# An Antibody Fv Against a ParB/Sulfiredoxin Domain

An aspartate on one strand of the target, a bacterial ParB/Sulfiredoxin domain-containing protein, placed a negative charge directly after a run of hydrophobic residues. Elsewhere the site offered arginines, aromatic loops and short stretches of helix.

Target sequence: MPVIDLAWHLDLPFWANGGKPFKVRPSAVAADRSRYPAQWERTMAADLRFALHARTRSTGQVVILDGIHRLLKASILGWPTVNVRLLTEADLDDIAIAAPR

Starting Fv sequence: VH: QVQLVQSGAEVKKPGSSVKVSCKASGGSSLFDAFSWVRQAPGQGLEWMGWIIQLLDIANYAQKFQGRVIITADESSNTAYMELNSLKSEDTAVYYCAKGSLRRISDDGFLSLSAIDIWGQGTMVTVSS VL: DIVLTQTPLSLPVSLGDQASISCRSSQSLLDSDGNTYFHWYLQKPGQSPKLLIYKVSNRASGVPDRFSGSGSGTDFTLKISRVEAEDLGVYFCSQVNSYALVTFGAGTKLELK

Nothing was measured in a laboratory: every structure and outcome was a computed prediction. Binder residues are marked HC (heavy chain) or LC (light chain) and numbered sequentially along each chain; unmarked residues belong to the target. Each candidate was made from the best design so far, called the parent sequence. The starting design had no reliable placement on the target.

## The binder's CDR loops

With HC D56->S/N59->F applied, predicted binding was reduced. These CDR-H2 swaps removed a charge and replaced an amide with an aromatic ring. Neither design docked convincingly, so contacts could not explain the decline.

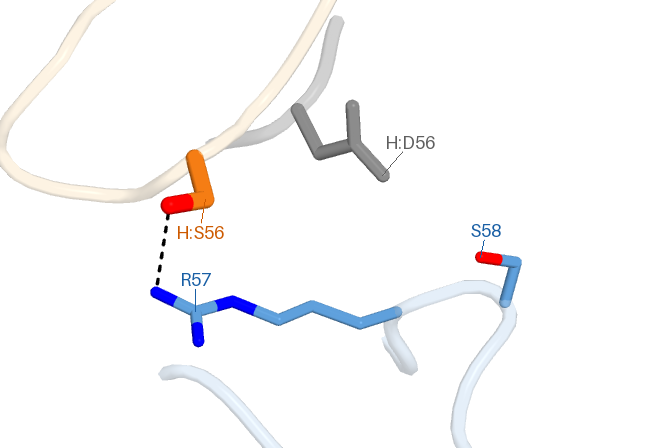
HC D56->S beside target R57 and S58, with the old side chain gray, the new one orange and target residues blue. Dashes in these pictures mark polar contacts in a single prediction; some don't hold up in repeat predictions, and the text doesn't count them.

Modelling placed HC L30->T/L101->E/D107->A with LC S98->D below the parent sequence. Leucines in CDR-H1 and CDR-H3 became polar, one CDR-H3 position lost its acid, and CDR-L3 gained one. The complex remained too uncertain to show which change mattered.

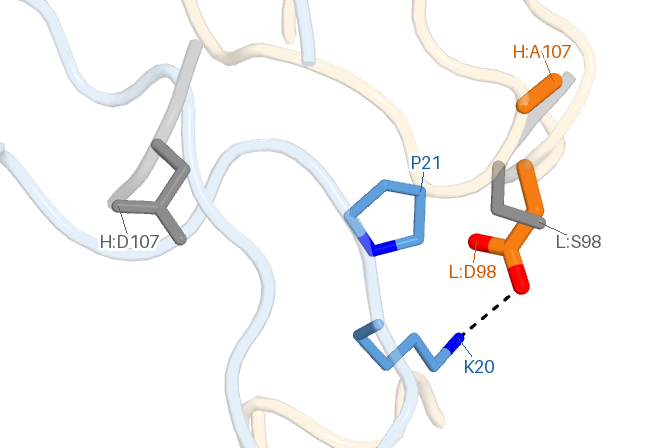
HC D107->A and LC S98->D with target K20 and P21, the old binder overlaid on the new pose.

Carrying HC L55->K/D56->S/G108->A and LC S98->T, the Fv was expected to bind more weakly than the parent sequence. CDR-H2 became more positive, and CDR-H3 lost a flexible glycine. Added positive charge might suit an arginine-bearing site poorly, but no dependable geometry supported that inference.

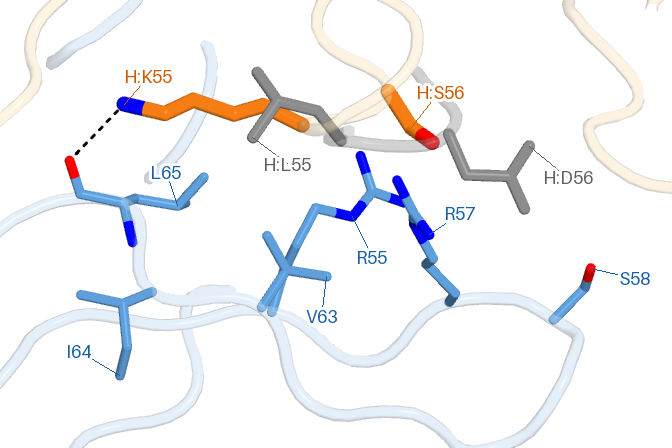
HC L55->K/D56->S with target R55, R57, S58 and V63 to L65.

Predicted binding by the HC Q53->W/N59->W/D106->Q/D107->K candidate trailed that of the parent sequence. Two bulky indoles entered CDR-H2, while an acidic pair in CDR-H3 became an amide and a base. The binding mode stayed unresolved.

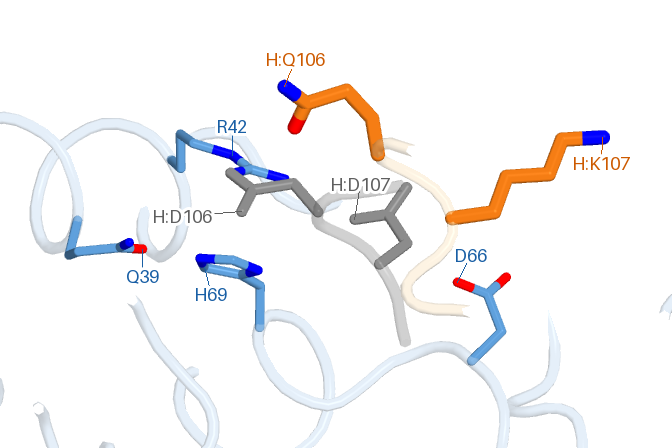
HC D106->Q/D107->K with target Q39, R42, D66 and H69.

With HC D56->P/R102->Y in place, modelled binding declined. Proline constrained the CDR-H2 backbone, and tyrosine replaced a positive charge in CDR-H3. Again there were no trustworthy contacts to interpret.

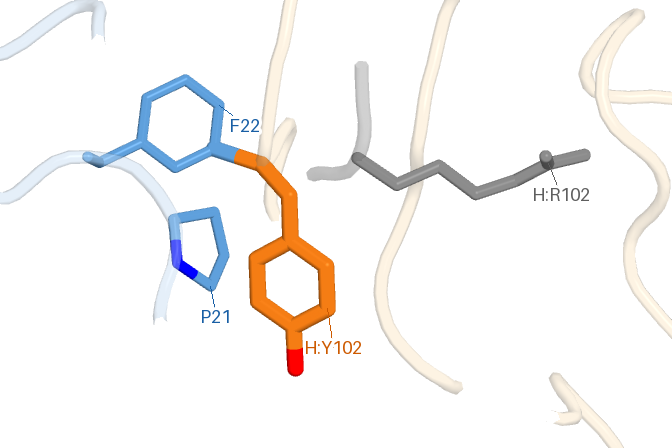
HC R102->Y with target P21 and F22.

The prediction put HC F31->D/F109->Y about level with the parent sequence, which was retained. CDR-H1 exchanged a ring for an acid, and a CDR-H3 ring gained a hydroxyl. Without a settled pose, it was unclear whether both swaps were neutral or their effects cancelled.

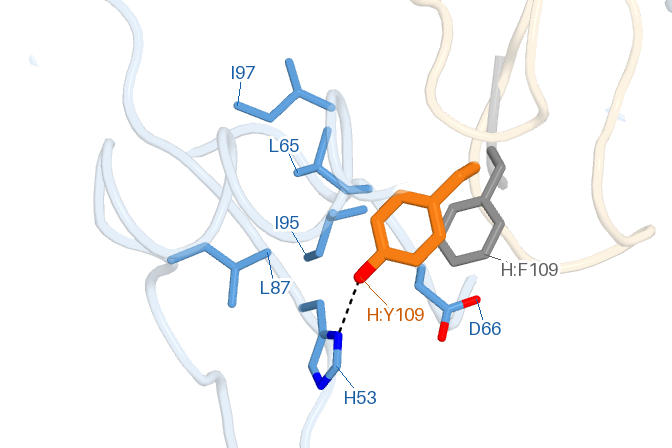
HC F109->Y with target H53, L65, D66 and I95.

Bearing HC L30->Y/I52->L, the Fv was predicted to be a weaker binder than the parent sequence. The first swap enlarged a CDR-H1 side chain, and the second moved a branch point in CDR-H2. Docking remained uncertain, leaving the cause open.

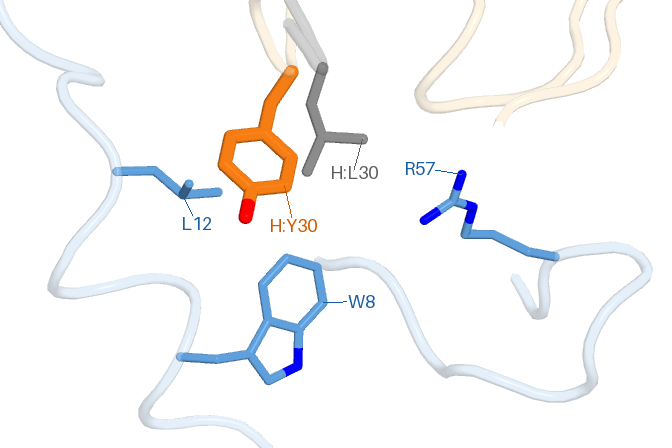
HC L30->Y with target W8, L12 and R57.

## CDR-H3 and the surface around D66

Predicted binding by the HC I104->D/F109->Y candidate surpassed that of the parent sequence, and both swaps were carried forward. A well-defined complex now emerged. HC Y109 lay against L65, D66 and I95 and hydrogen-bonded to H53, while HC D104 made no lasting target contact.

Tyrosine plausibly suited this patch by offering a ring to the hydrophobic residues and a hydroxyl to the histidine. Yet the same swap had brought no gain alongside HC F31->D. Either losing that phenylalanine had masked a benefit, or HC D104 contributed indirectly here.

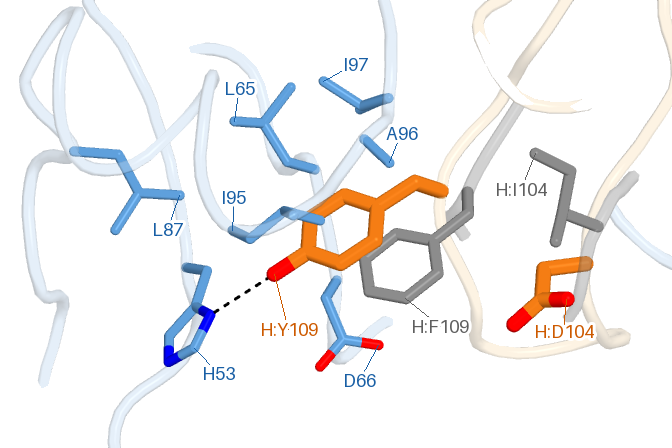
HC I104->D/F109->Y with target H53, L65, D66 and I95.

With HC D107->K/Y109->M applied, predicted binding fell sharply. In the parent sequence, HC D107 had formed a salt bridge with R70 and hydrogen bonds to the backbone of I68 and H69, despite lying near the like-charged D66. Lysine could have eased that repulsion but could not accept those bonds, and methionine lacked the ring and hydroxyl of HC Y109. Either change might explain why the candidate no longer docked reliably.

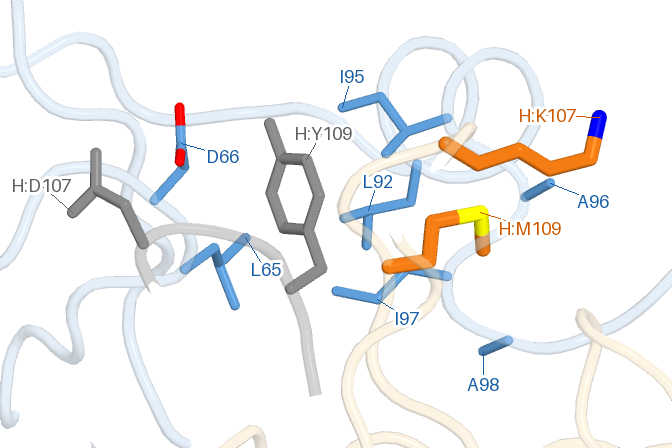
HC D107->K/Y109->M overlaid on the earlier pose, with target L65, D66, L92 and I95.

## The arginine strand and its flanking loops

Modelling placed HC I57->L with LC Y99->S far above the parent sequence, which this candidate replaced. In CDR-H2, HC I57 had touched R55 and L92, whereas leucine kept only R55; nearby, HC L55 gained contact with V63. In CDR-L3, LC Y99 had rested on A96, whereas serine met I97 and hydrogen-bonded to its backbone. The smaller side chain may have allowed a closer approach, although neither swap was tested alone.

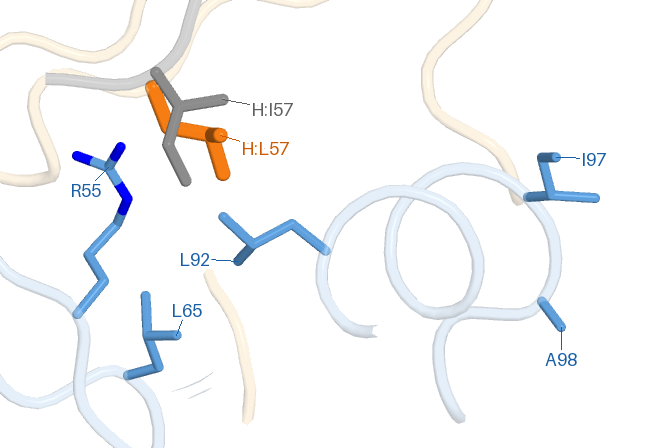
HC I57->L with target R55, L65 and L92.

Carrying HC L55->Y/S105->E/S113->A and LC L101->E, the Fv was expected to bind more strongly, and it became the parent sequence. HC Y55 preserved the leucine's backbone hydrogen bond to R55 and its packing on L65, trading contact with V63 for a hydrogen bond to the L65 backbone. In CDR-H3, HC S105 had only grazed R42, whereas HC E105 bonded to it through its own backbone.

HC 113 and LC 101 had no persistent target contact before or after, and HC D107 lost its bond to the H69 backbone. The new hydrogen bonds may have outweighed the losses, but the gain belonged to the swaps as a group.

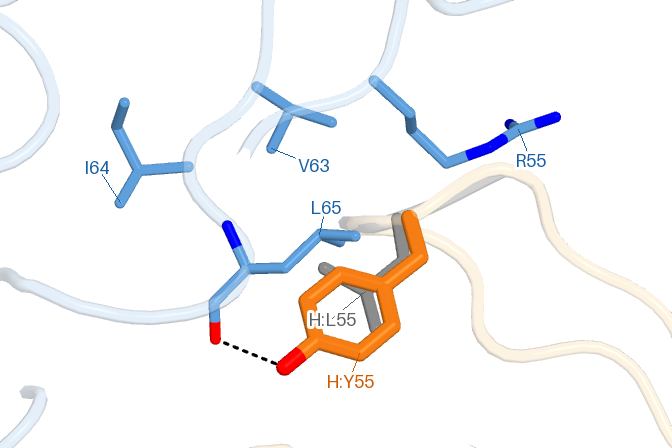
HC L55->Y with target R55, V63, I64 and L65.

Predicted binding by the HC L30->Y/D56->G/L57->M/L101->T candidate fell far behind that of the parent sequence. Some contacts grew: HC Y30 reached W8 as well as L12, and HC M57 touched both R55 and L92, where the leucine by now touched only L92.

However, HC D56 had leaned on R57 and hydrogen-bonded to S58 and R55, while glycine merely brushed R55. Neighbouring HC Y55 also lost its backbone bond to R55, and HC T101 scarcely reached F22, which leucine had packed against. The extra packing apparently could not offset these losses.

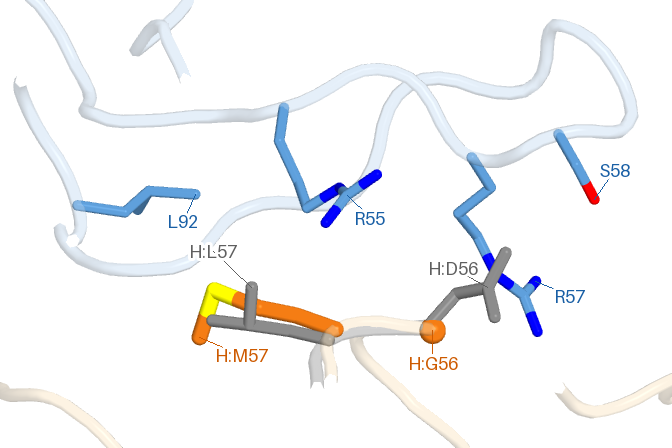
HC D56->G/L57->M with target R55, R57, S58 and L92.

With HC L30->A/L101->I applied, modelled binding was reduced. Alanine gave up the contact of HC L30 with L12, while isoleucine maintained packing on F22. The pose also shifted: HC Y55 gained V63, but HC D106 lost its hydrogen bond to Q39, and HC Y109 lost both its H53 bond and its D66 contact. The two leucines may therefore have helped align other parts of the interface.

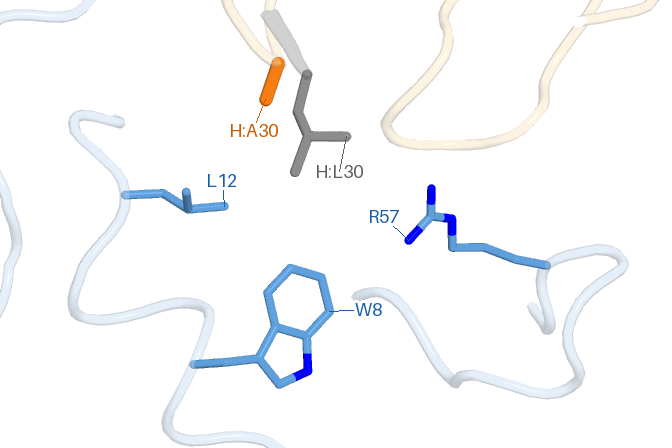
HC L30->A with target W8, L12 and R57.

The prediction put HC Y55->L/D56->E far below the parent sequence. Leucine recovered V63 but surrendered the hydrogen bond to the L65 backbone. Glutamate kept the S58 bonds and added a salt bridge with R57, yet the backbone bonds from HC 56 to R55 and from HC Q53 to R57 disappeared. The longer acid may have reached its charged partner at the cost of main-chain alignment, though its effect could not be separated from the loss of tyrosine.

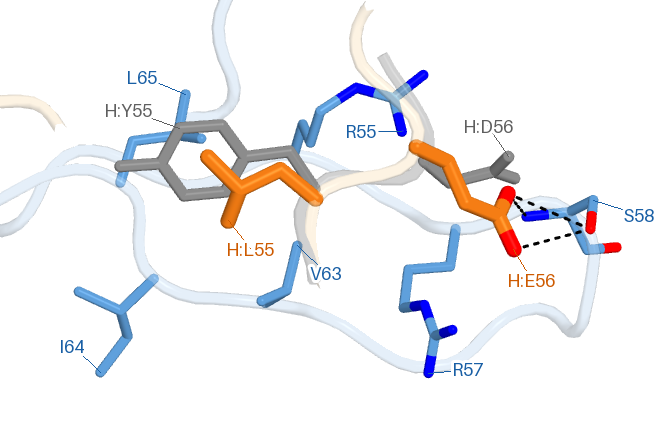
HC Y55->L/D56->E with target R55, R57, S58, V63 and L65.

## CDR-H3 and CDR-L3

Bearing HC G108->L and LC S98->D, the Fv was predicted to bind far more weakly than the parent sequence. HC G108 had hydrogen-bonded to D66 through its backbone, and LC S98 had lightly brushed A96, I97 and A98. The candidate had no dependable placement. Leucine may have crowded a close backbone approach, or aspartate may have been costly beside a nonpolar stretch.

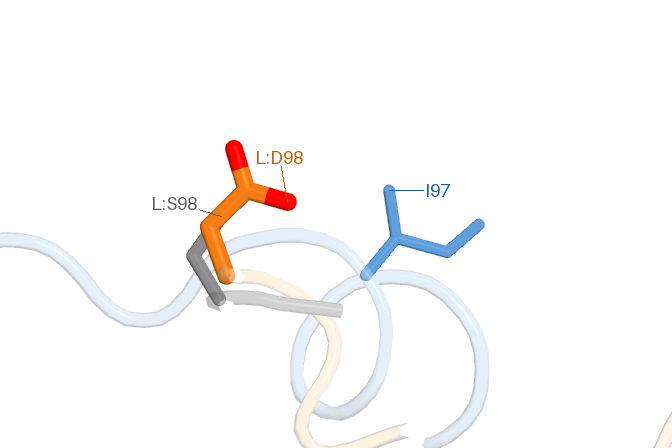
LC S98->D overlaid on the earlier pose, with target I97.

## The whole interface

The best design combined HC L55->Y/I57->L/I104->D/S105->E/F109->Y/S113->A with LC Y99->S/L101->E. Its predicted binding was far better than that of the starting design, and its interface was modelled with confidence.

Final Fv sequence: VH: QVQLVQSGAEVKKPGSSVKVSCKASGGSSLFDAFSWVRQAPGQGLEWMGWIIQLYDLANYAQKFQGRVIITADESSNTAYMELNSLKSEDTAVYYCAKGSLRRDEDDGYLSLAAIDIWGQGTMVTVSS VL: DIVLTQTPLSLPVSLGDQASISCRSSQSLLDSDGNTYFHWYLQKPGQSPKLLIYKVSNRASGVPDRFSGSGSGTDFTLKISRVEAEDLGVYFCSQVNSSAEVTFGAGTKLELK

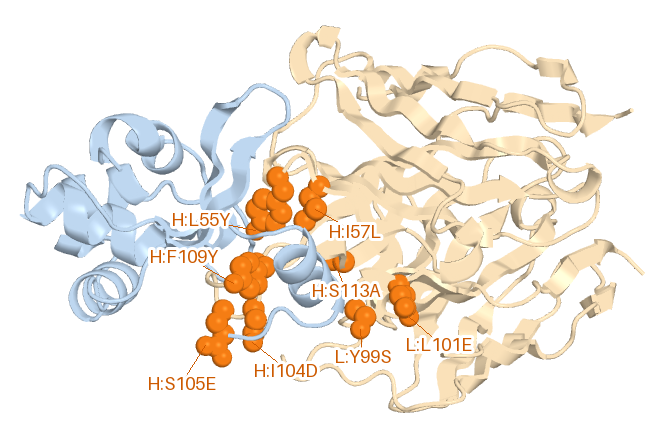
The final complex, with the target pale blue, the binder pale orange and side chains that differ from the start as orange spheres.

The predictions favored an interface carried mainly by CDR-H2 and CDR-H3. In CDR-H2, the backbone of HC 53 to 56 bonded to R55 and R57, with tyrosine at HC 55 reaching L65, a short acid at HC 56 meeting S58, and leucine at HC 57 against L92. In CDR-H3, the favored arrangement had aspartates at HC 106 and 107 for Q39 and R42, glycine at HC 108 beside D66, and tyrosine at HC 109 spanning H53, L65 and I95. Hydrophobic side chains at HC 30, 31, 54, 101 and 110 covered the surface formed by W8, L12, F14 and F22, and a small serine at LC 99 lay against I97.

The predictions disfavored candidates that replaced HC D56, HC D107 or HC G108, exchanged the leucines at HC 30 or HC 101, or put an acid at LC 98. Because those swaps always came in combination, each warning remained an inference. More broadly, added packing or a new salt bridge did not pay when backbone hydrogen bonds to the arginine strand were lost.